User: I have a target, Enhancer of rudimentary from Glomeromycetes (this may be one domain of it), and a nanobody to improve against it.
Target sequence: MNGHTLLLFQKDNSPDSRTWTEHENITLAVEAIIAMYETRLAESHPTRGHIHYQVGDLIGFISQCREFAALVYDQMINAYIPRDKAWLQEKIVNHLRKKLENQNYVNDGTVNGHQSGKRNNREF
Starting nanobody: QVQLQESGGGLVQPGGSLRLSCAASGTDLNHNSFGWYRQAPGKERELVASIDPRNFIEYAESVEGRFTISRDNVKNTLYLQMNSLKPEDTAMYYCRDKIFGSWGQGTQVTVSS

Predicted starting complex, target first:
């Protein structure tokens, strides 16, 4: 199961903000991080039809989290390798850049996010 | 660690103006969503104004046209310009990082003749 990813996320110093998630590979983990951020942004402005953000906004969000790390399985050594914020940020940037090149990417780094039809009532 | 500190509250007559400030650290106003909330005695906190990272701004209906939210990314400070103040605007005003959920300690605004 090469590339199996355990993602550690802790938003702030509250123990309740700490969570682990499991993903089949790093691509799915990156997509989950993007979706989580877009959901939080949409919930902060619930009357907005579509969300727009810069890649730098998402990178800044990760930088400000108390913890943001991954364990990525490497089949060659039969072990999970720890990956820090900087590594994850690079994977996210590369993923978004590739996705935007395949669609309607604009040169200013703007990302058109998904607007949720239903909101999580949990306050951020 | 996000830390938010409000200032600029005070006592003012009806029709007067105040400008609230929120100095932020541990967060970048340029890349986060922020808001001003208020809480009158015996009432729940309510959103007054918010601004997202791309300058999408929302106001509560009760303050639209009278209050203006803004930010200074160099000083990393959020502002609320409050004009045409009414007695019903009397409340403790709080700054909030809406992405991370951090609150400031609040600044009192009292509108009274």
């Amino acid at each position: 199961m090469n590339g199996h990813t355990l993602l550690l996320f802790q938003k702030d110093n509250s123990p309740d903000s700490r969570t682990w998630t499991e993903h089949e590979n790093i691509t799915l983990a990156v997509e989950a991080i993007i979706a989580m951020y877009e959901t939080r942004l949409a919930e902060s402005h619930p009357t907005r039809g579509h969300i727009h953000y810069q890649v730098g906004d998402l990178i800044g969000f990760i930088s400000q989290c108390r913890e943001f790390a991954a364990l990525v399985y490497d089949q060659m050594i039969n072990a999970y390798i720890p990956r820090d914020k900087a590594w994850l940020q690079e994977k996210i940037v590369n993923h978004l850049r590739k996705k935007l090149e395949n669609q309607n990417y604009v040169n200013d780094g703007t990302v058109n996010g998904h607007q949720s039809g239903k909101r999580n009532n949990r306050e951020f | 660690q996000v830390q938010l500190q409000e200032s600029g509250g005070g006592l003012v007559q009806p029709g007067g103006s105040l400008r609230l400030s929120c100095a932020a650290s541990g967060t970048d106003l340029n890349h986060n969503s922020f808001g001003w909330y208020r809480q009158a005695p015996g009432k729940e906190r309510e959103l007054v104004a918010s601004i997202d990272p791309r300058n999408f701004i929302e106001y509560a209906e009760s303050v639209e046209g009278r209050f203006t939210i803004s930010r200074d990314n160099v000083k990393n400070t959020l502002y609320l310009q409050m004009n045409s103040l009414k007695p019903e605007d009397t409340a403790m005003y709080y700054c909030r990082d809406k992405i991370f959920g951090s609150w400031g300690q609040g600044t009192q605004v009292t509108v009274s003749s």
Where does the nanobody sit?

Advisor: In the predicted complex, its three binding loops cover helical target residues including Leu41, Ser44, Asp57, Phe61 and Gln64, plus the loop from His45 to Arg48 and Lys11 in another loop. CDR1 reaches Gln64, Asp57, Ser44 and His45; CDR2 lies mostly over His45 to Arg48 and Asp57; CDR3 covers Leu41, Ser44, Phe61 and Lys11. Numbering runs sequentially along each chain. Structures and outcomes alike are computed: every effect is a model's estimate of the interface, and no experiment has confirmed any of it.

User: Start with CDR1. Asn32 hydrogen-bonds to target Gln64. Does N32F favour binding or disfavour it?

Advisor: It disfavours it, by prediction, so the start remains the current lead. The model finds no reliable placement for Phe32. A likely reason is that phenylalanine's side chain cannot hydrogen-bond to Gln64 as asparagine's does.

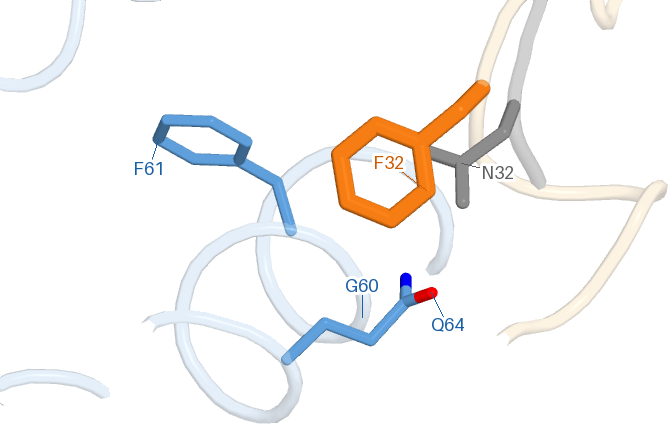
N32F laid onto the earlier pose, near target Phe61 and Gln64, with the old side chain gray, the new one orange and target residues blue. Here and below, any dashes link polar atoms that lie close in one sampled model; some don't hold up in repeat predictions, and the text doesn't count them.

User: Next, S33F/P53I/F56R. Ser33 hydrogen-bonds to target Ser44 and His45, Pro53 packs against Leu41 and Asp57, and Phe56 packs against Arg48. Is predicted binding lower or higher?

Advisor: Lower, so the lead is unchanged. None of the three new side chains is placed with confidence. One possible cost is Arg56, which swaps an aromatic ring for a positive charge near the target's own Arg48, but the substitutions can't be separated.

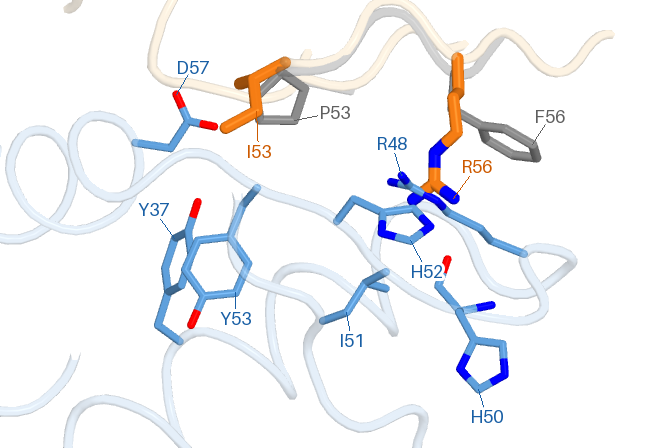
F56R and P53I laid onto the earlier pose, with target Arg48, His52 and Asp57 among the residues drawn.

User: Good or bad for binding: T27G/I99Y/F100I? Thr27 hydrogen-bonds to target Gln64, Ile99 packs on Leu41 and Phe61, and Phe100 covers Lys11, Phe61, Gln64 and Cys65, with a backbone hydrogen bond to Lys11.

Advisor: Bad, the model predicts, and the start still leads. The new contacts can't be read reliably. Losing the aromatic ring at 100 may contribute, though this variant doesn't isolate it.

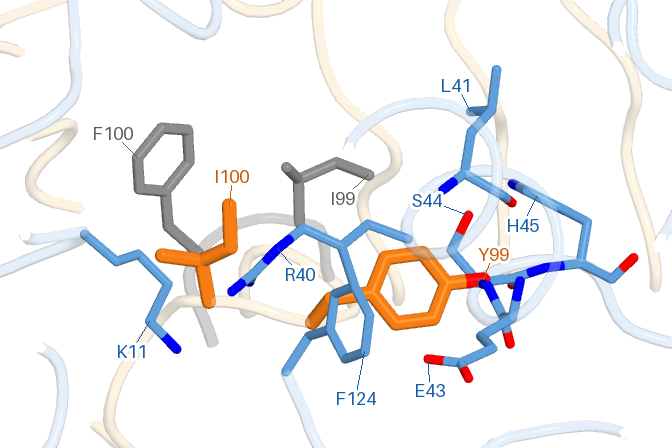
I99Y and F100I laid onto the earlier pose, near target Lys11, Arg40, Leu41 and Ser44.

User: With T27S/D52S/F100L, Thr27 and Phe100 change again. Asp52 also goes; it packs on target His45, bonds to it through its backbone, and forms a salt bridge with Arg48. Does predicted binding go down?

Advisor: Yes, it goes down, and the start is kept. The model offers no dependable contacts for the new residues. Serine at 52 has no charge to pair with Arg48, which is one plausible loss among three changes.

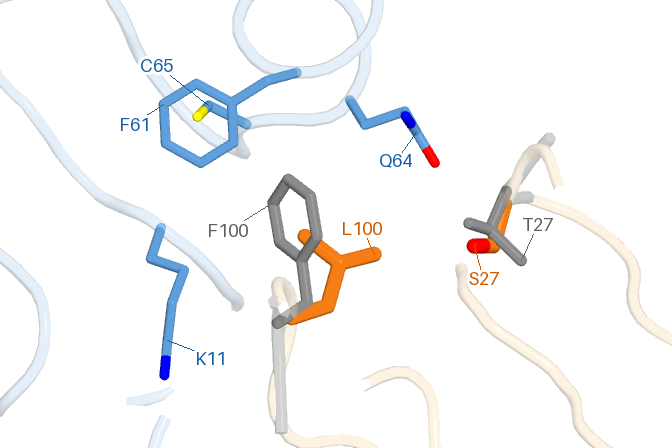
F100L and T27S laid onto the earlier pose, near target Lys11, Phe61, Gln64 and Cys65.

User: Is the N32G/P53D/I99F variant an improvement over the current lead? It alters the Asn32 bond to target Gln64, Pro53's packing on Leu41 and Asp57, and Ile99's packing on Leu41 and Phe61.

Advisor: No, it's a predicted step backward, and the lead stands. The resulting interface is too uncertain to describe. Asp53 would bring a negative charge near target Asp57, so repulsion may play a part.

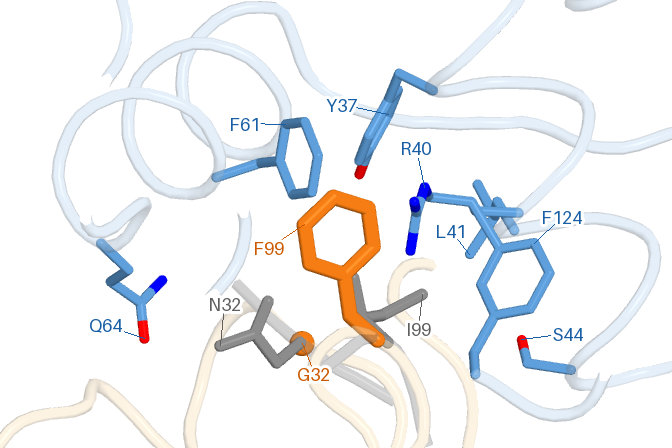
I99F and N32G laid onto the earlier pose, near target Leu41, Phe61 and Gln64.

User: Now a single substitution in CDR3. Lys98 packs on target Ser44 and its side chain hydrogen-bonds to that residue's backbone. Does K98P favour binding?

Advisor: No, it is predicted to disfavour it, and the start stays in front. Pro98 has no trustworthy placement. Its side chain cannot make lysine's hydrogen bond, which may explain the drop in this background.

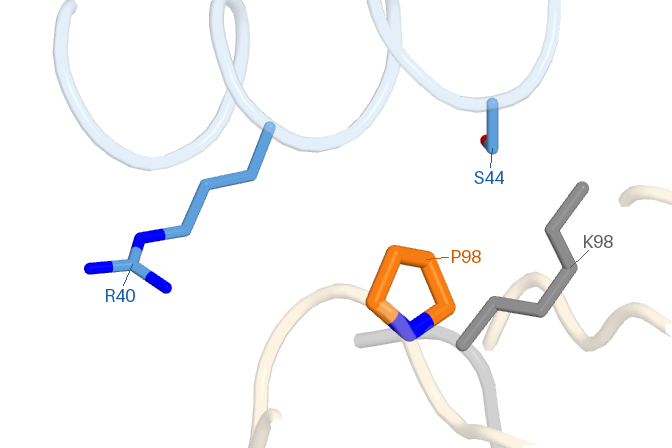
K98P near target Arg40 and Ser44.

User: Try S50A/K98R/F100V. Ser50 hydrogen-bonds to target His45; Lys98 holds Ser44, and Phe100 covers Lys11 and Phe61. Is predicted binding higher or lower?

Advisor: Lower, with no change of lead. Again the new contacts are unresolved. Alanine lacks the hydroxyl that serine offers His45, and valine is smaller than phenylalanine; either could matter.

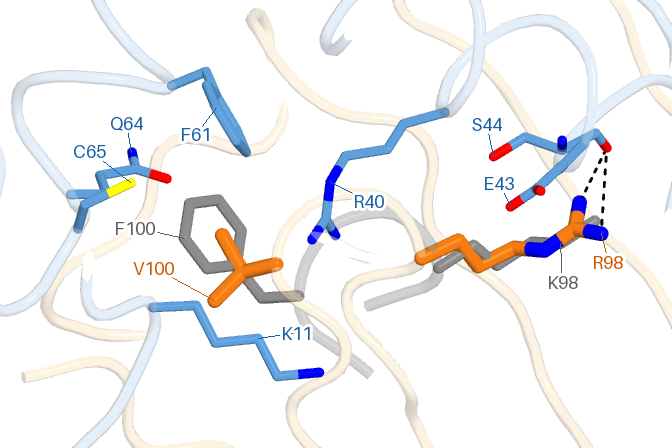
F100V and K98R near target Lys11, Glu43, Ser44 and Phe61.

User: Good or bad: D28K/N32Q/F56T? Asp28 bonds to target Gln64 through its backbone, Asn32 bonds to Gln64 through its side chain, and Phe56 packs on Arg48.

Advisor: Bad, by prediction, so the start is retained. No new contact is clear enough to trust. Threonine has no aromatic ring to set against Arg48, a possible contributor.

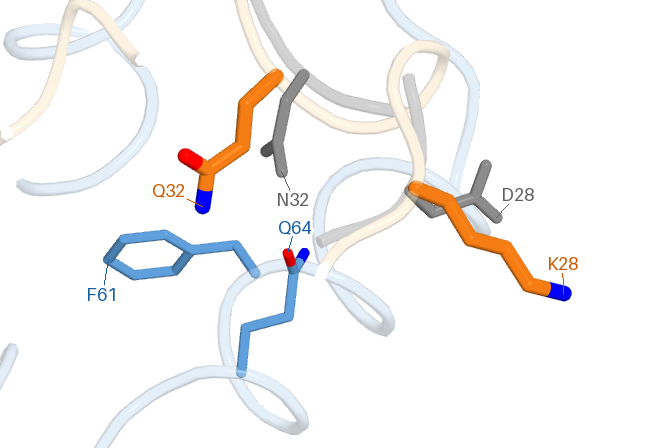
N32Q and D28K laid onto the earlier pose, near target Phe61 and Gln64.

User: After P53S/F56D/K98P, which touches the contacts with target Leu41 and Asp57, Arg48, and Ser44 respectively, does predicted binding go down?

Advisor: It does, and the lead holds. The model can't settle the new side chains. Phe56's ring and Lys98's hydrogen bond are both gone, but their shares can't be told apart.

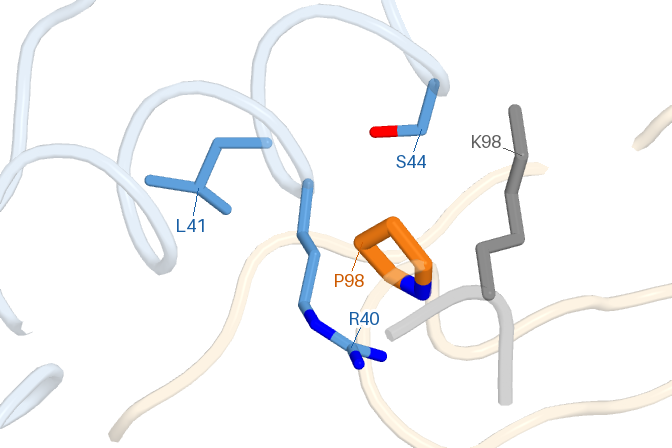
K98P near target Arg40, Leu41 and Ser44.

User: Is R54S/F56L/G101W an improvement over the current lead? Arg54 packs on target Tyr53 and Gln54 and forms a salt bridge with Asp57. Phe56 packs on Arg48, while Gly101 has no steady contact.

Advisor: No, the variant is predicted to be worse, and the start goes on. Its contacts remain undefined. Serine cannot replace arginine's charge opposite Asp57, so that loss is a reasonable suspect.

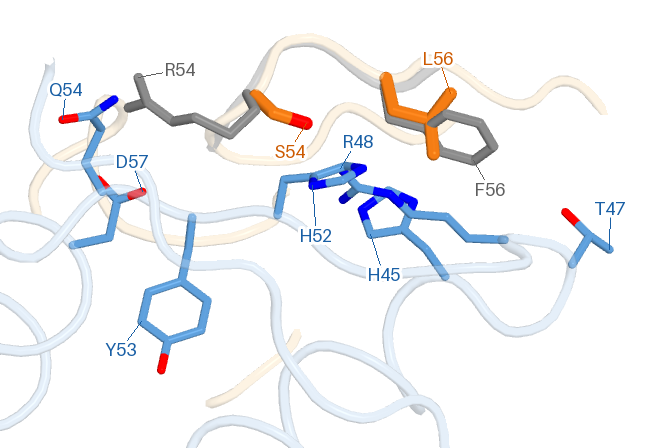
R54S and F56L laid onto the earlier pose, with target Arg48, Gln54 and Asp57 among the residues drawn.

User: Then what about keeping the charge? Does R54K, alone, favour binding or disfavour it?

Advisor: It disfavours it in the prediction, leaving the start as lead. Lys54 gets no confident position. Since lysine is also positive, charge alone seems insufficient here; arginine's larger, flatter end group may matter.

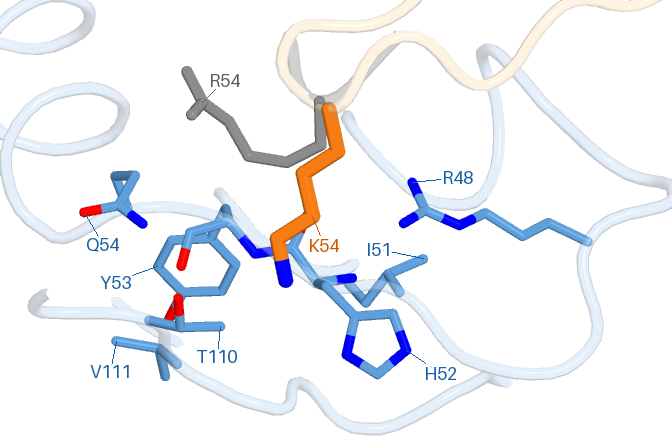
R54K laid onto the earlier pose, near target Tyr53 and Gln54.

User: Consider N30D/F56H/I99Y. Asn30 makes only slight contact with target Asp57; Phe56 packs on Arg48, and Ile99 on Leu41 and Phe61. Is predicted binding higher or lower?

Advisor: Lower, and the start is still the lead. The new arrangement is unclear. Asp30 would add a negative charge near Asp57, which may be unfavourable, but any of the three could be responsible.

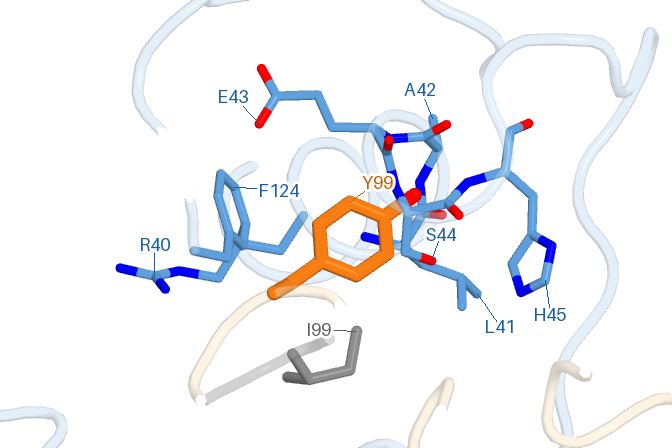
I99Y laid onto the earlier pose, near target Arg40, Leu41 and Ser44.

User: Good or bad: H31R/K98P/G101Q? His31 packs on target Gly56 and Asp57 and hydrogen-bonds to Asp57. Lys98 holds Ser44, and Gly101 touches nothing steadily.

Advisor: Good, and by a large predicted margin: this becomes the current lead. Arg31 forms a salt bridge with Asp57 and its side chain bonds to Gly56's backbone. Pro98 packs on target Glu43, and Gln101 packs on and hydrogen-bonds to Arg40. Elsewhere, the binder's Tyr37 gains a bond to Glu43, Leu47 packs on Pro46, and Ser50 bonds to Ser44's backbone. Thr27 and Asn32 lose Gln64, and Ser33 loses Ser44. Arg31's charge suits Asp57, but the gain belongs to the trio; K98P alone was predicted to hurt.

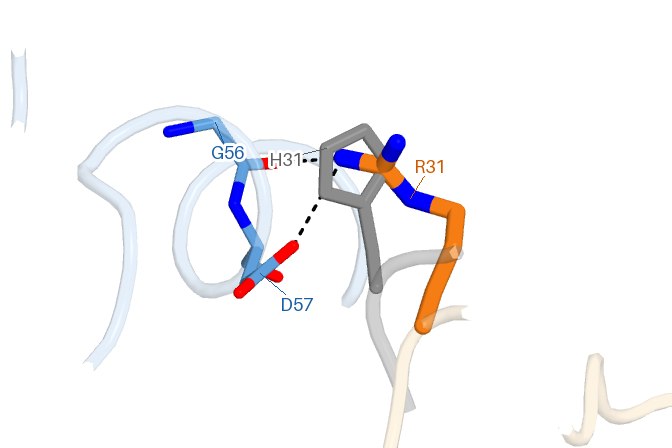
H31R near target Gly56 and Asp57.

User: From that lead, take F56Y, where Phe56 packs on target Arg48. Does predicted binding go down?

Advisor: No, it stays about level, so the lead keeps Phe56. Tyr56 still packs on Arg48, presumably because it retains the aromatic ring.

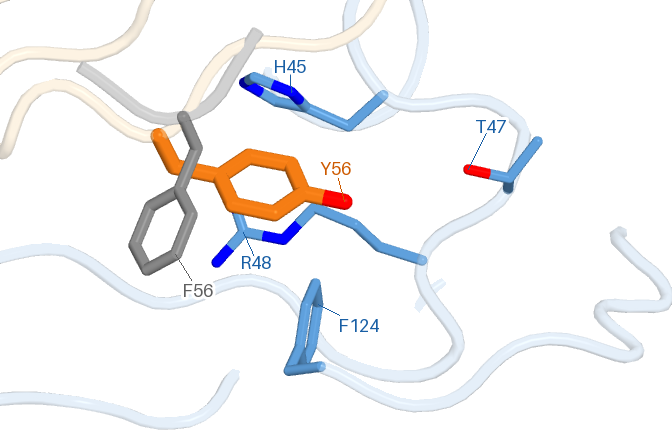
F56Y near target His45, Thr47 and Arg48.

User: Is R54D/P98N/F100D an improvement? In the current lead, Arg54 pairs with target Asp57, Pro98 packs on Glu43, and Phe100 packs on Lys11, Phe61 and Gln64 while its backbone bonds to Lys11.

Advisor: No, it's a large predicted step backward, and the lead is unchanged. The new side chains have no reliable placement. Asp54 would turn an attraction to Asp57 into a repulsion, a likely part of the combined loss.

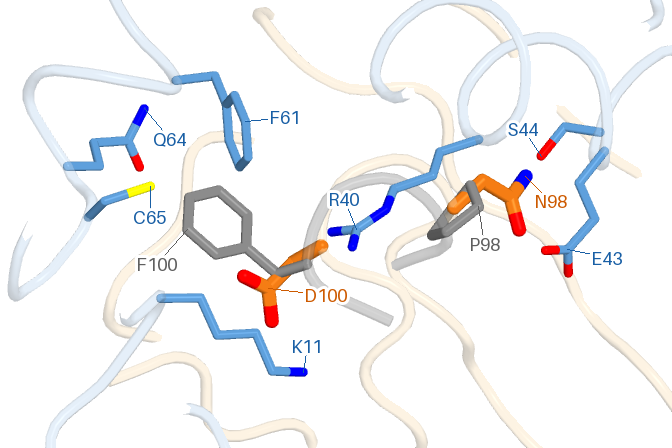
F100D and P98N laid onto the earlier pose, near target Lys11, Glu43, Ser44 and Phe61.

User: And P98Y alone, replacing the proline that packs on target Glu43: does it favour binding?

Advisor: Yes, it plainly favours it in the prediction, and it becomes the current lead. Tyr98 packs on both Glu43 and Ser44, perhaps because its larger side chain covers more surface. Ser33 now bonds to Ser44 instead of His45, Pro53 packs on Leu41, and Arg54 packs on His52. The binder's Tyr37 loses its bond to Glu43.

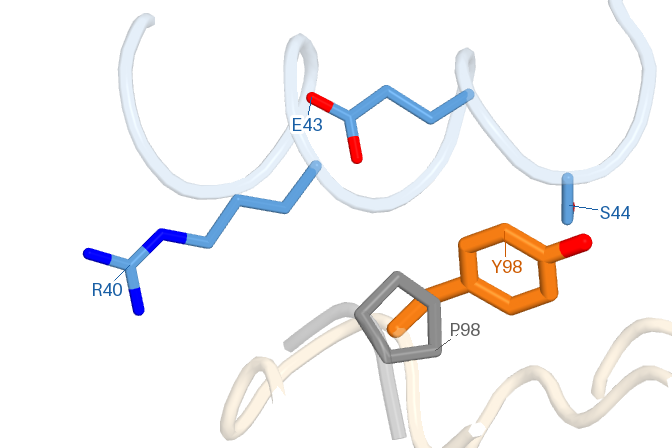
P98Y near target Arg40, Glu43 and Ser44.

User: Now R54T/I57T/E58Y. Arg54 packs on target His52 and Gln54, hydrogen-bonds to Gln54 and pairs with Asp57. Ile57's backbone bonds to Arg48. Glu58 packs on His45, Pro46 and Thr47 and hydrogen-bonds to Thr47's side chain and backbone. Is predicted binding higher or lower?

Advisor: Lower, so the lead stands. Thr54 makes no lasting contact, Thr57 only grazes His45, and Tyr58 packs on His45 and Pro46 without the Thr47 bonds. Losing Arg54's charge and Glu58's hydrogen bonds plausibly outweighs the packing that remains.

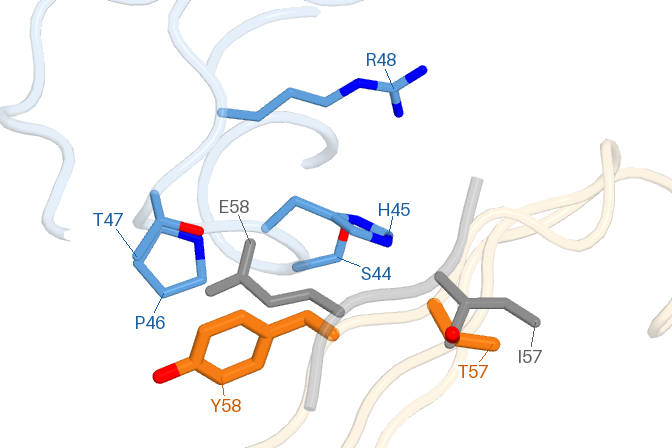
E58Y and I57T near target His45, Pro46, Thr47 and Arg48.

User: So which design is best overall?

Advisor: The P98Y variant, which differs from the start by H31R/K98Y/G101Q. It is predicted to be far better than the start, with moderate confidence in its interface.
Final design: QVQLQESGGGLVQPGGSLRLSCAASGTDLNRNSFGWYRQAPGKERELVASIDPRNFIEYAESVEGRFTISRDNVKNTLYLQMNSLKPEDTAMYYCRDYIFQSWGQGTQVTVSS

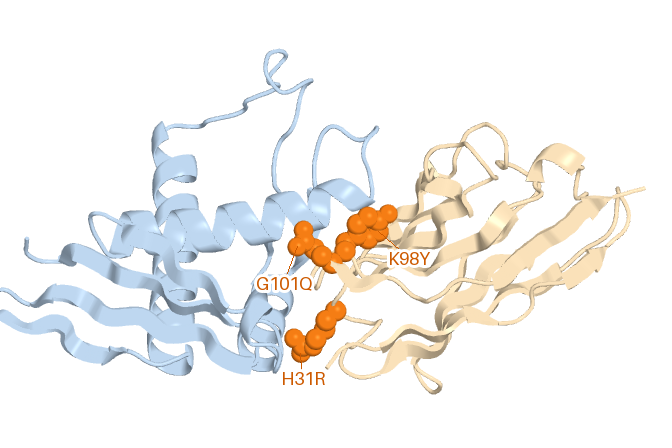
The whole final complex, target pale blue and binder pale orange, with the side chains that differ from the start as orange spheres.

User: What does this target want from a binder?

Advisor: The predictions favour positive charge facing target Asp57, from Arg54 and probably Arg31. Arg54 looks demanding: even lysine alone is predicted to be worse. Arg31 arrived with two other changes, so its own share is unknown.

In CDR3, keep Ile99 against Leu41 and Phe61, and Phe100 against Lys11, Phe61 and Gln64. Every replacement tried there accompanied a loss, though always alongside other changes. At 98, a large aromatic suits Glu43 and Ser44: tyrosine clearly beats proline in the improved background. Gln101 adds a polar partner for Arg40, but was never tested alone.

In CDR2, position 56 wants an aromatic ring on Arg48, and phenylalanine and tyrosine serve about equally. Glu58 suits Thr47 through hydrogen bonds, though the evidence is one combined variant.

Avoid acids close to Asp57; they appear only in losing combinations, at 30, 53 and 54. Be wary of N32F too, although the best design no longer relies on Asn32's bond to Gln64. And judge substitutions in context: K98P is predicted to hurt alone, yet belongs to the trio with the largest gain.